Biochemist: What surface does the binder cover on this target, a sugar phosphate isomerase/epimerase family protein from Rhizobiaceae?

The target sequence is: MALDERNISVMNFHYVRHTMDRFLSDVCDAGVSRIELWAAAPHFYLGDKTLADARALGRKVRGMGLDIVAFTPEQCIYPVNISAKEPELRDRSLRYFLESMEFATECGAPALLVTAGGGYRDEPTEQALERCVDSMGILCDRAQKLGIDLWMESLPDSFANIIRSAKELRELMDKLKSPALHSVYDVAGAVMTHAMASSISTSWSPIYAARITKDR

The 90-residue starting minibinder is: SVLDEEDLEFLKKHNVNPDDPSSRKRMEFLIFVFRLSKAVKELGVMELEKFKKILKAIYEVNKEFFGISDEEFEKVLKSVKKIFEKKDKN

Predicted complex (target, then binder):
């Protein structure tokens, strides 16, 4: 029993049709002390918010006796891909995650969730992987400077053509050798469903996940 | 990922046919609850009563989307209780 209730967090994604206040109230009523902040419309779209808004939200959450353990910017529905072949898409995607780290820091989250993206299926996958390594190097360097961890999880083949398994994720981590990069495991599969279902427009499933952070 | 035999038994217990497209949302909720319950129990990270509060909160804000009645959800909670009471490890 190396884990306890402090290793479980609840994400506001399940409350997309309700207010953030309803989410926070329900978490407190359930006796849970940790949340993951899903940063997207309607609750917290970065394009609508300032760093001061992030600080205010962080103070509010902590004032209720809750901790934000991870900041998860929406990255499955939004047009971002840090491994994209097109340089302008890749550069904008990097700026998106770099900005997200500043928001995460200002709201007091010690970690940011990032996914690897991917490349075209009709090109060698090692090219997408090389772009991933370059992009992650930039993100890891900034994360170290800010004192924030990056959490990454593998995605199934239907969503990505790189970093599709724990083995591939370990290989990426070994290549980068950054103390900022950590793997995460979705114990219920619901986080995996969230990442996959977020790109599906006609059928949306509420997703709740327990997260377990593993040491490098 | 792919439904295993325990998943299929759970769905059958709650009258969900995984081959019926009209049941997809109900199936997703049930599989989410089932697999999360097993993980929480095996890891020992949360006691049953607190876990049930979390499940109920998620259910209440999403029940129209899933198409699961309060009566059906109460049966799901009873199954969750049985998962936590299972002692066949050794």
């Amino acid at each position: 029993m190396a884990l306890d209730e402090r290793n479980i967090s609840v994400m506001n994604f399940h409350y997309v049709r309700h207010t953030m206040d309803r989410f926070l109230s329900d978490v407190c009523d359930a006796g849970v002390s940790r949340i993951e902040l899903w940063a997207a419309a309607p609750h917290f779209y970065l394009g609508d918010k300032t760093l001061a808004d992030a600080r205010a939200l962080g103070r509010k959450v902590r004032g209720m006796g809750l901790d934000i353990v991870a900041f998860t910017p929406e990255q499955c529905i939004y047009p971002v891909n840090i491994s994209a072949k097109e340089p302008e898409l890749r550069d904008r995607s990097l700026r998106y995650f770099l900005e997200s780290m500043e928001f995460a820091t200002e709201c007091g989250a010690p970690a940011l969730l990032v996914t690897a993206g991917g490349g075209y299926r009709d090109e060698p996958t090692e090219q997408a992987l090389e772009r991933c390594v370059d992009s992650m190097g930039i993100l890891c360097d900034r994360a170290q400077k800010l004192g924030i961890d990056l959490w990454m999880e593998s995605l199934p083949d239907s969503f990505a053509n790189i970093i599709r398994s724990a083995k591939e994720l370990r290989e990426l981590m070994d290549k980068l050798k950054s103390p900022a990069l950590h793997s995460v495991y979705d114990v219920a599969g619901a986080v995996m469903t969230h990442a996959m279902a977020s790109s599906i427009s006609t059928s949306w499933s509420p997703i709740y996940a327990a997260r377990i952070t593993k040491d490098r | 990922s792919v439904l295993d035999e325990e998943d299929l038994e759970f769905l059958k217990k709650h009258n969900v046919n995984p081959d019926d497209p009209s049941s997809r949302k109900r199936m997703e909720f049930l599989i989410f609850v089932f697999r999360l319950s097993k993980a929480v129990k095996e890891l020992g990270v949360m006691e049953l009563e607190k876990f049930k509060k979390i499940l109920k909160a998620i259910y209440e804000v999403n029940k129209e989307f899933f198409g699961i009645s309060d009566e059906e959800f109460e049966k799901v909670l009873k199954s969750v209780k049985k998962i936590f009471e299972k002692k066949d490890k050794n």

Structural biologist: Its second and third helices and their connecting loop cover a hydrophobic stretch bordered by charged residues. All structures and binding outcomes here are computed, not measured.

Biochemist: The first round changes binder Arg24 to Lys and Phe65 to Glu. What happens?

Structural biologist: Arg24 has no stable contact, while Phe65 rests against target Arg17, Trp204 and Ser205. Predicted affinity is higher, and this becomes the working design. The pose shifts, Lys24 stays free, and Glu65 forms a salt bridge with target Arg17. That pairing may explain the gain, though neither change is tested alone.

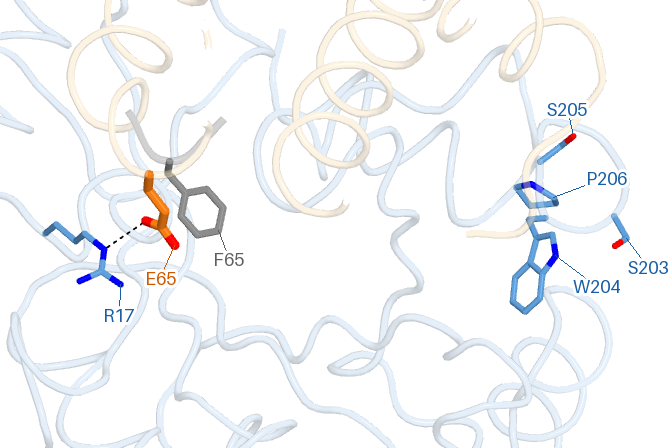
Phe65 to Glu, with the old side chain gray, the new one orange, and target residues including Arg17 and Trp204 blue. Throughout, dashed lines are the polar contacts of just the one model drawn; the description keeps to bonds found in a majority of the models.

Biochemist: And Leu43 to Ala, in the second helix?

Structural biologist: Leu43 sits against target Leu3. Computed binding goes down, so leucine stays. Alanine hardly reaches that residue, and binder Val45 loses its backbone hydrogen bond to target Glu5. Leucine's bulk probably steadies this end of the interface.

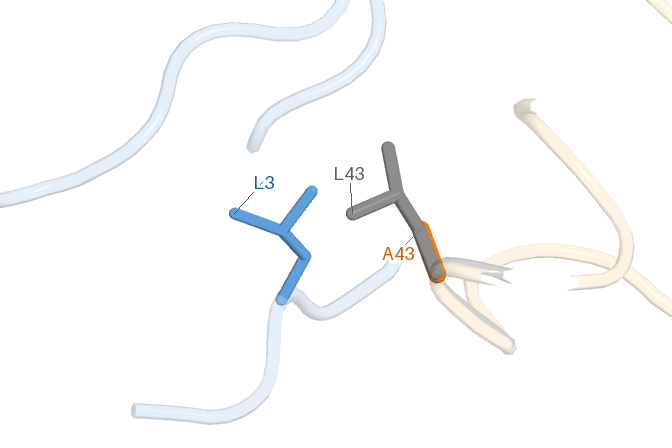
Leu43 to Ala near target Leu3, with the old binder overlaid on the new pose.

Biochemist: What about Leu36 to Thr with Glu65 to Arg?

Structural biologist: Leu36 touches target Met192, and Glu65 holds the salt bridge. Predicted affinity is lower, so neither change is kept. Thr36 loses contact, while Arg65 puts positive charge beside target Arg17. Lost packing and repulsion could both contribute.

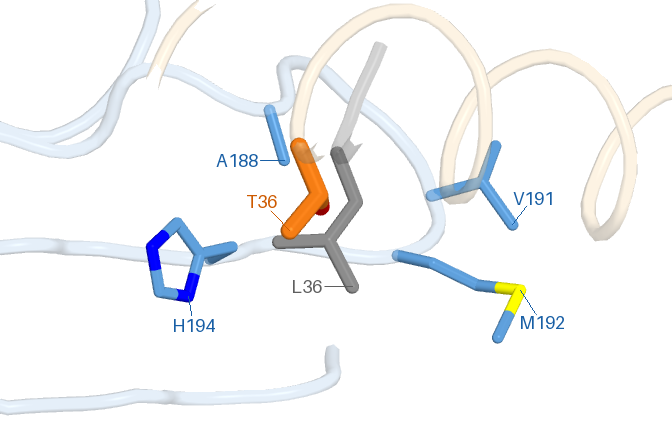
Leu36 to Thr near target Val191 and Met192.

Biochemist: Lys50 to Asn, in the third helix?

Structural biologist: Lys50 makes a salt bridge with target Glu5. Computed binding goes up, and Asn50 joins the working design. It only grazes target Ala30, but the binder shifts, bringing its Ile54 onto target Val10 and Ala30 while its Ala39 and Val45 lose contacts. The new hydrophobic packing may outweigh those losses.

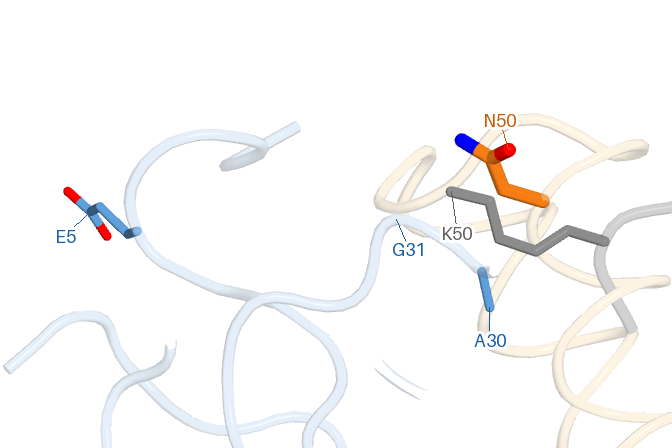
Lys50 to Asn near target Glu5, Ala30 and Gly31.

Biochemist: How do Ile54 to Leu and Ala57 to His fare?

Structural biologist: Ile54 lies against target Val10, Ala30 and Val32, and Ala57 against target Asp26. The pair gives higher predicted affinity and is carried forward. Both keep those partners, and His57 adds a hydrogen bond to target Asp29. Binder Phe32, Met46 and Lys53 also gain packing. The added bond or a better hydrophobic fit could be responsible.

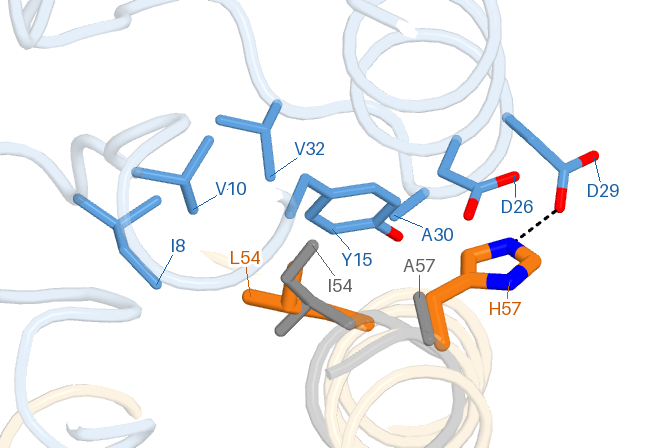
Ile54 to Leu and Ala57 to His near target Val10, Asp26, Asp29 and Val32.

Biochemist: Next, Leu36 to Thr with Lys53 to Glu?

Structural biologist: Leu36 now meets target Ile8 and Ile212, while Lys53 lies along target Asp29 and Ala30. Computed binding goes down sharply, and both changes are dropped. No reliable complex emerges, so I can only suggest that threonine weakens hydrophobic packing and glutamate repels the aspartate.

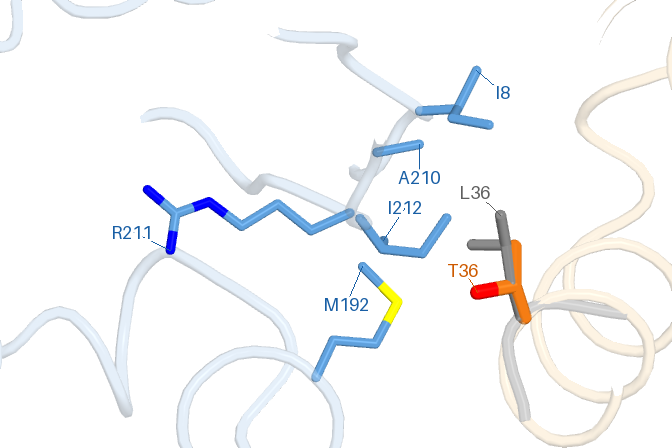
Leu36 to Thr, overlaid on the earlier pose, near target Ile8 and Ile212.

Biochemist: Leu54 to Pro with Phe66 to Trp?

Structural biologist: Leu54 occupies the target's Val10, Ala30 and Val32 patch, whereas Phe66 has no lasting partner. Predicted affinity is far lower, so the working design stands. The binder's placement is uncertain. Proline plausibly disrupts the third helix, though tryptophan may contribute.

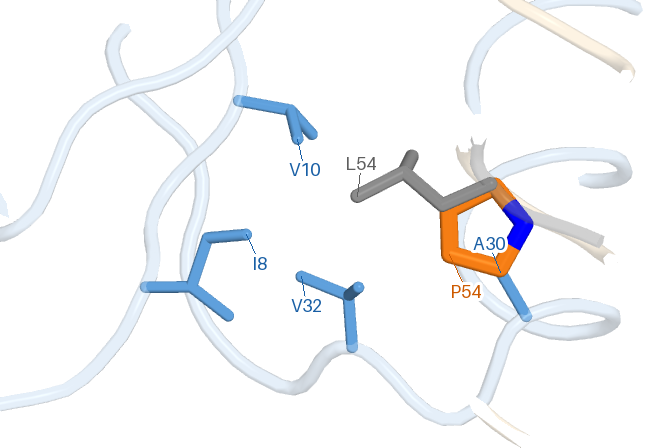
Leu54 to Pro, overlaid on the earlier pose, near target Val10, Ala30 and Val32.

Biochemist: What of Asn15 to Gly and Lys25 to Gly?

Structural biologist: Asn15, in a loop, has no regular contact, and Lys25 hydrogen-bonds to target Thr202. Computed binding is about the same, and neither change is adopted. The pose shifts and neither glycine engages the target, suggesting that bond is dispensable.

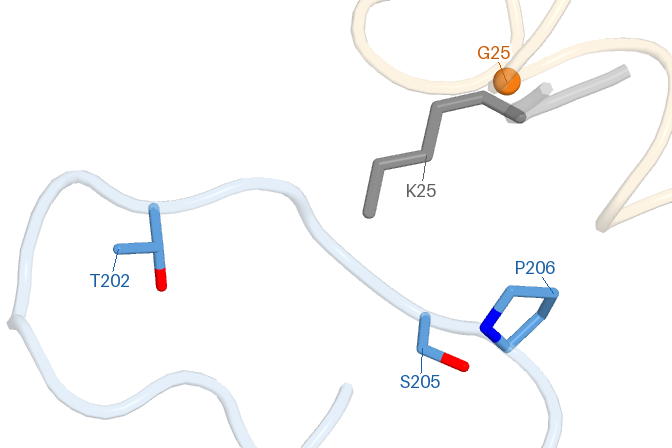
Lys25 to Gly near target Thr202, Ser205 and Pro206.

Biochemist: Lys53 to Tyr with Val61 to Glu?

Structural biologist: Lys53 contacts target Asp29 and Ala30, and Val61 nestles against target Tyr15 and His18. Predicted affinity is much lower, and both changes are discarded. The binder sits differently, with Tyr53 on target Val187 and Ala188, while its Glu61 is disengaged. A carboxylate may be poorly suited to valine's place against those rings.

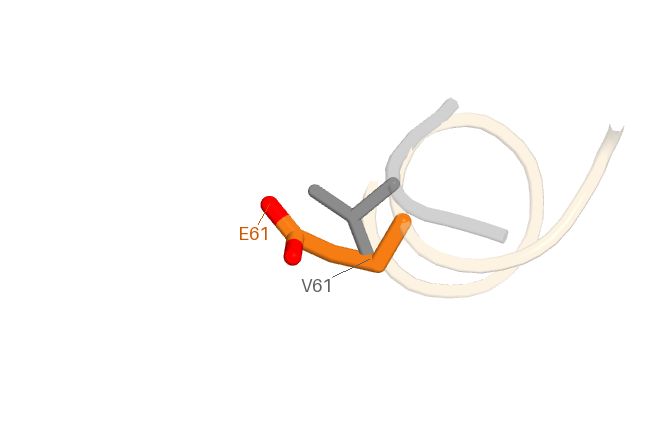
Val61 to Glu, with the old binder overlaid on the new pose.

Biochemist: And His57 to Gln with Glu65 to Arg?

Structural biologist: His57 touches target Asp26 and bonds to Asp29, while Glu65 pairs with target Arg17. Computed binding goes down steeply, so both originals stay. Gln57 bonds to the backbone of target Asp26, Arg65 merely brushes target Ser203, and binder Leu54 loses target Val32. Giving up both original polar pairings probably matters, but their shares are unclear.

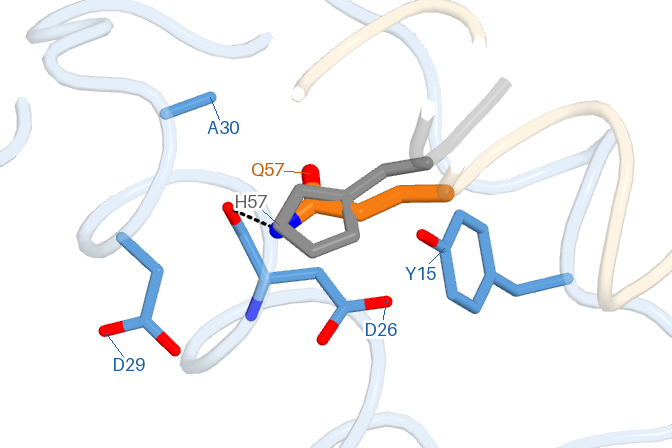
His57 to Gln near target Asp26 and Asp29.

Biochemist: What does Ile58 to Phe do?

Structural biologist: Ile58 leans on target His14. Predicted affinity hardly moves, and isoleucine remains. Phe58 just skims target Tyr15, so the ring seems to add little useful packing.

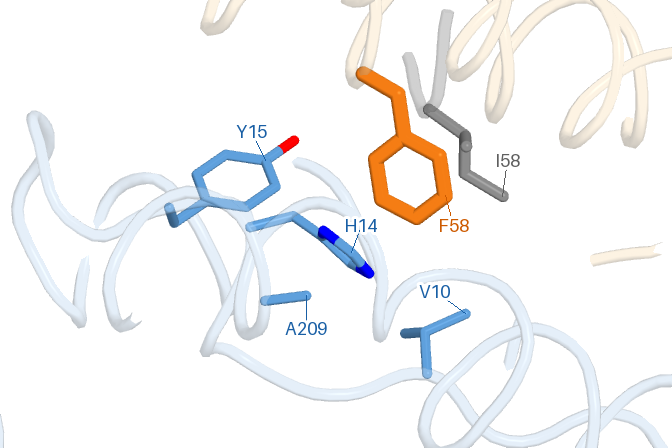
Ile58 to Phe near target His14 and Tyr15.

Biochemist: Ser22 to Lys?

Structural biologist: This loop serine has no consistent target partner. Computed binding holds level, and the change is left out. Lysine finds no partner either, which may be why, although binder Phe32 picks up target Met192.

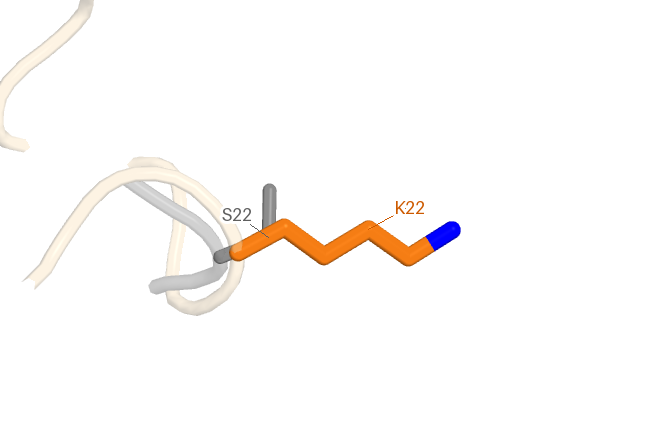
Ser22 to Lys on the binder.

Biochemist: How about Lys53 to Met with Leu54 to His?

Structural biologist: Lys53 rests on target Asp29 and Ala30, while Leu54 covers target Val10, Ala30 and Val32. Predicted affinity is lower by a wide margin, and the working design is unchanged. There is no dependable complex to inspect. A polar histidine ring probably suits that hydrophobic patch poorly, though losing lysine's charge beside the aspartate could also hurt.

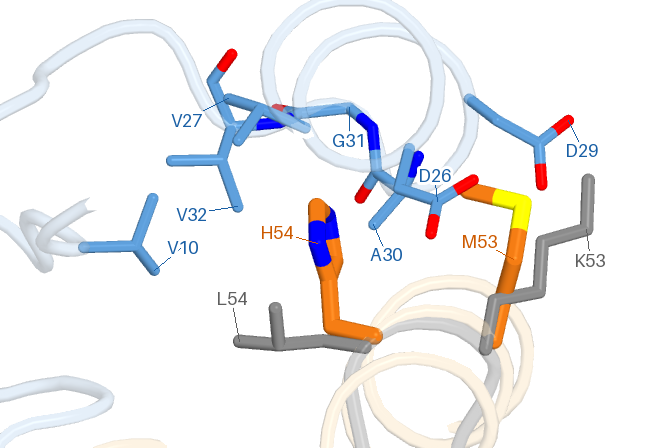
Leu54 to His and Lys53 to Met, overlaid on the earlier pose, near target Val10, Asp29, Ala30 and Val32.

Biochemist: Arg35 to Ser with Glu60 to Asp?

Structural biologist: Arg35 lightly touches target Val191, and Glu60 has no stable contact. Predicted affinity is similar, so neither change is retained. Ser35 grazes target Met192, Asp60 stays free, and binder Ile31 gains target His194. Both changed positions appear peripheral.

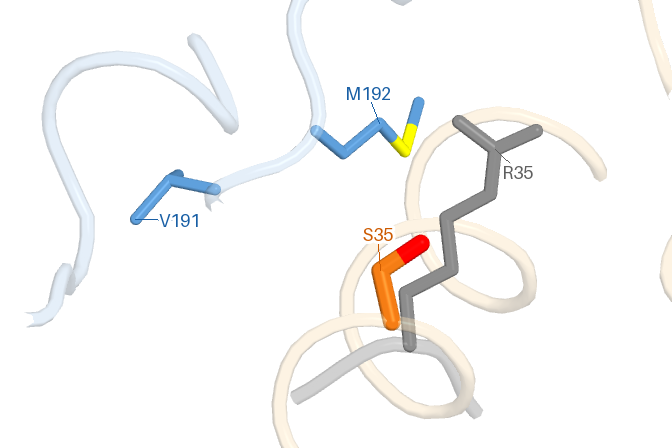
Arg35 to Ser near target Val191 and Met192.

Biochemist: What happens with Ile58 to Met?

Structural biologist: Ile58, in the third helix, contacts target His14. Computed binding is essentially unchanged, so isoleucine stays. Methionine keeps that contact and also reaches target Ala209. The position seems to accept several hydrophobic shapes.

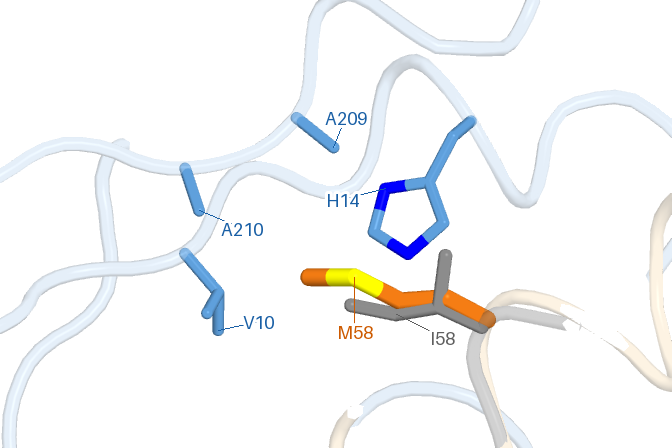
Ile58 to Met near target His14 and Ala209.

Biochemist: And Asn15 to Gly by itself?

Structural biologist: Asn15 has no lasting contact with the target. Predicted affinity stays about level, and asparagine remains. Glycine is equally unengaged, suggesting this loop position contributes little.

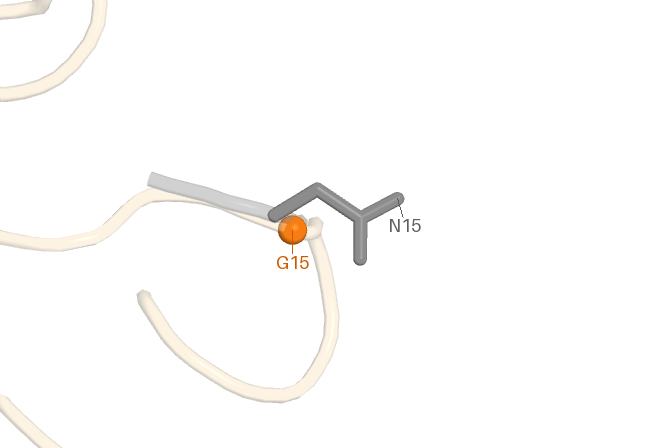
Asn15 to Gly on the binder.

Biochemist: Phe32 to His with Glu60 to Arg?

Structural biologist: Phe32, in the second helix, lies on target Ala209 and Ala210, while Glu60 has no regular partner. Computed binding goes down, and neither change is kept. In a shifted pose, His32 meets target Met192, Pro206 and Ile207, hydrogen-bonding to the backbone of Ile207. Arg60 stays free, and binder Leu54 loses target Val32. The new bond may not repay the lost hydrophobic packing, though an effect of arginine cannot be excluded.

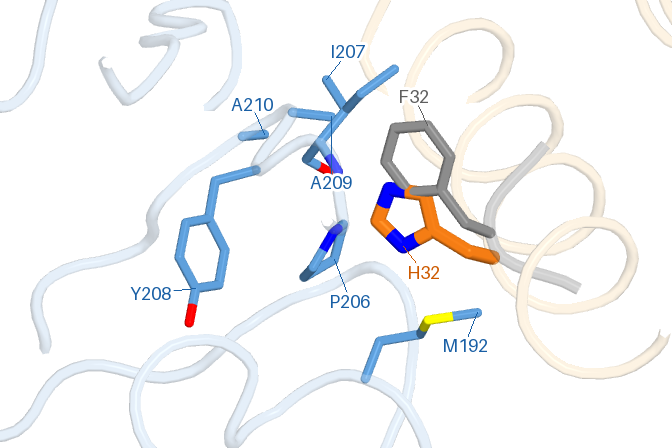
Phe32 to His near target Met192, Ile207, Ala209 and Ala210.

Biochemist: Which design comes out best overall?

Structural biologist: The one carrying Arg24 to Lys, Lys50 to Asn, Ile54 to Leu, Ala57 to His and Phe65 to Glu. Its predicted affinity is far higher than the starting design's, and its interface is modelled with confidence.

Its sequence is: SVLDEEDLEFLKKHNVNPDDPSSKKRMEFLIFVFRLSKAVKELGVMELENFKKLLKHIYEVNKEEFGISDEEFEKVLKSVKKIFEKKDKN

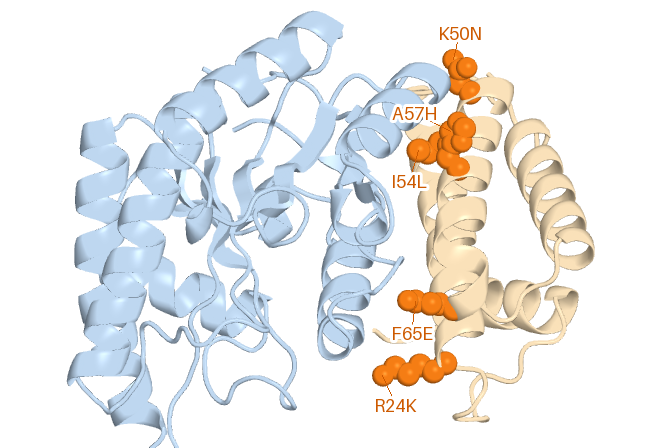
The whole final complex, with the target pale blue, the binder pale orange, and side chains that differ from the start as orange spheres.

Biochemist: So what does this target want from a binder?

Structural biologist: The predictions favor a hydrophobic center with matching polar edges. On the third helix, that means Leu54 against target Val10, Ala30 and Val32, a nonpolar Val61 against target Tyr15 and His18, and a hydrophobic residue at position 58. On the second, they favor bulky nonpolar side chains: Phe32 over target Ala209 and Ala210, with binder Leu36 and Leu43 around target Ile212. At the edges, they favor Glu65 opposite target Arg17, binder His57 and Lys53 beside target Asp29, and asparagine over lysine at position 50.

They disfavor shrinking binder Leu43, proline at 54, arginine at 65, and polar replacements at 32, 36, 54 or 61. Apart from Leu43, those warnings come from paired changes, so each position's share remains an inference.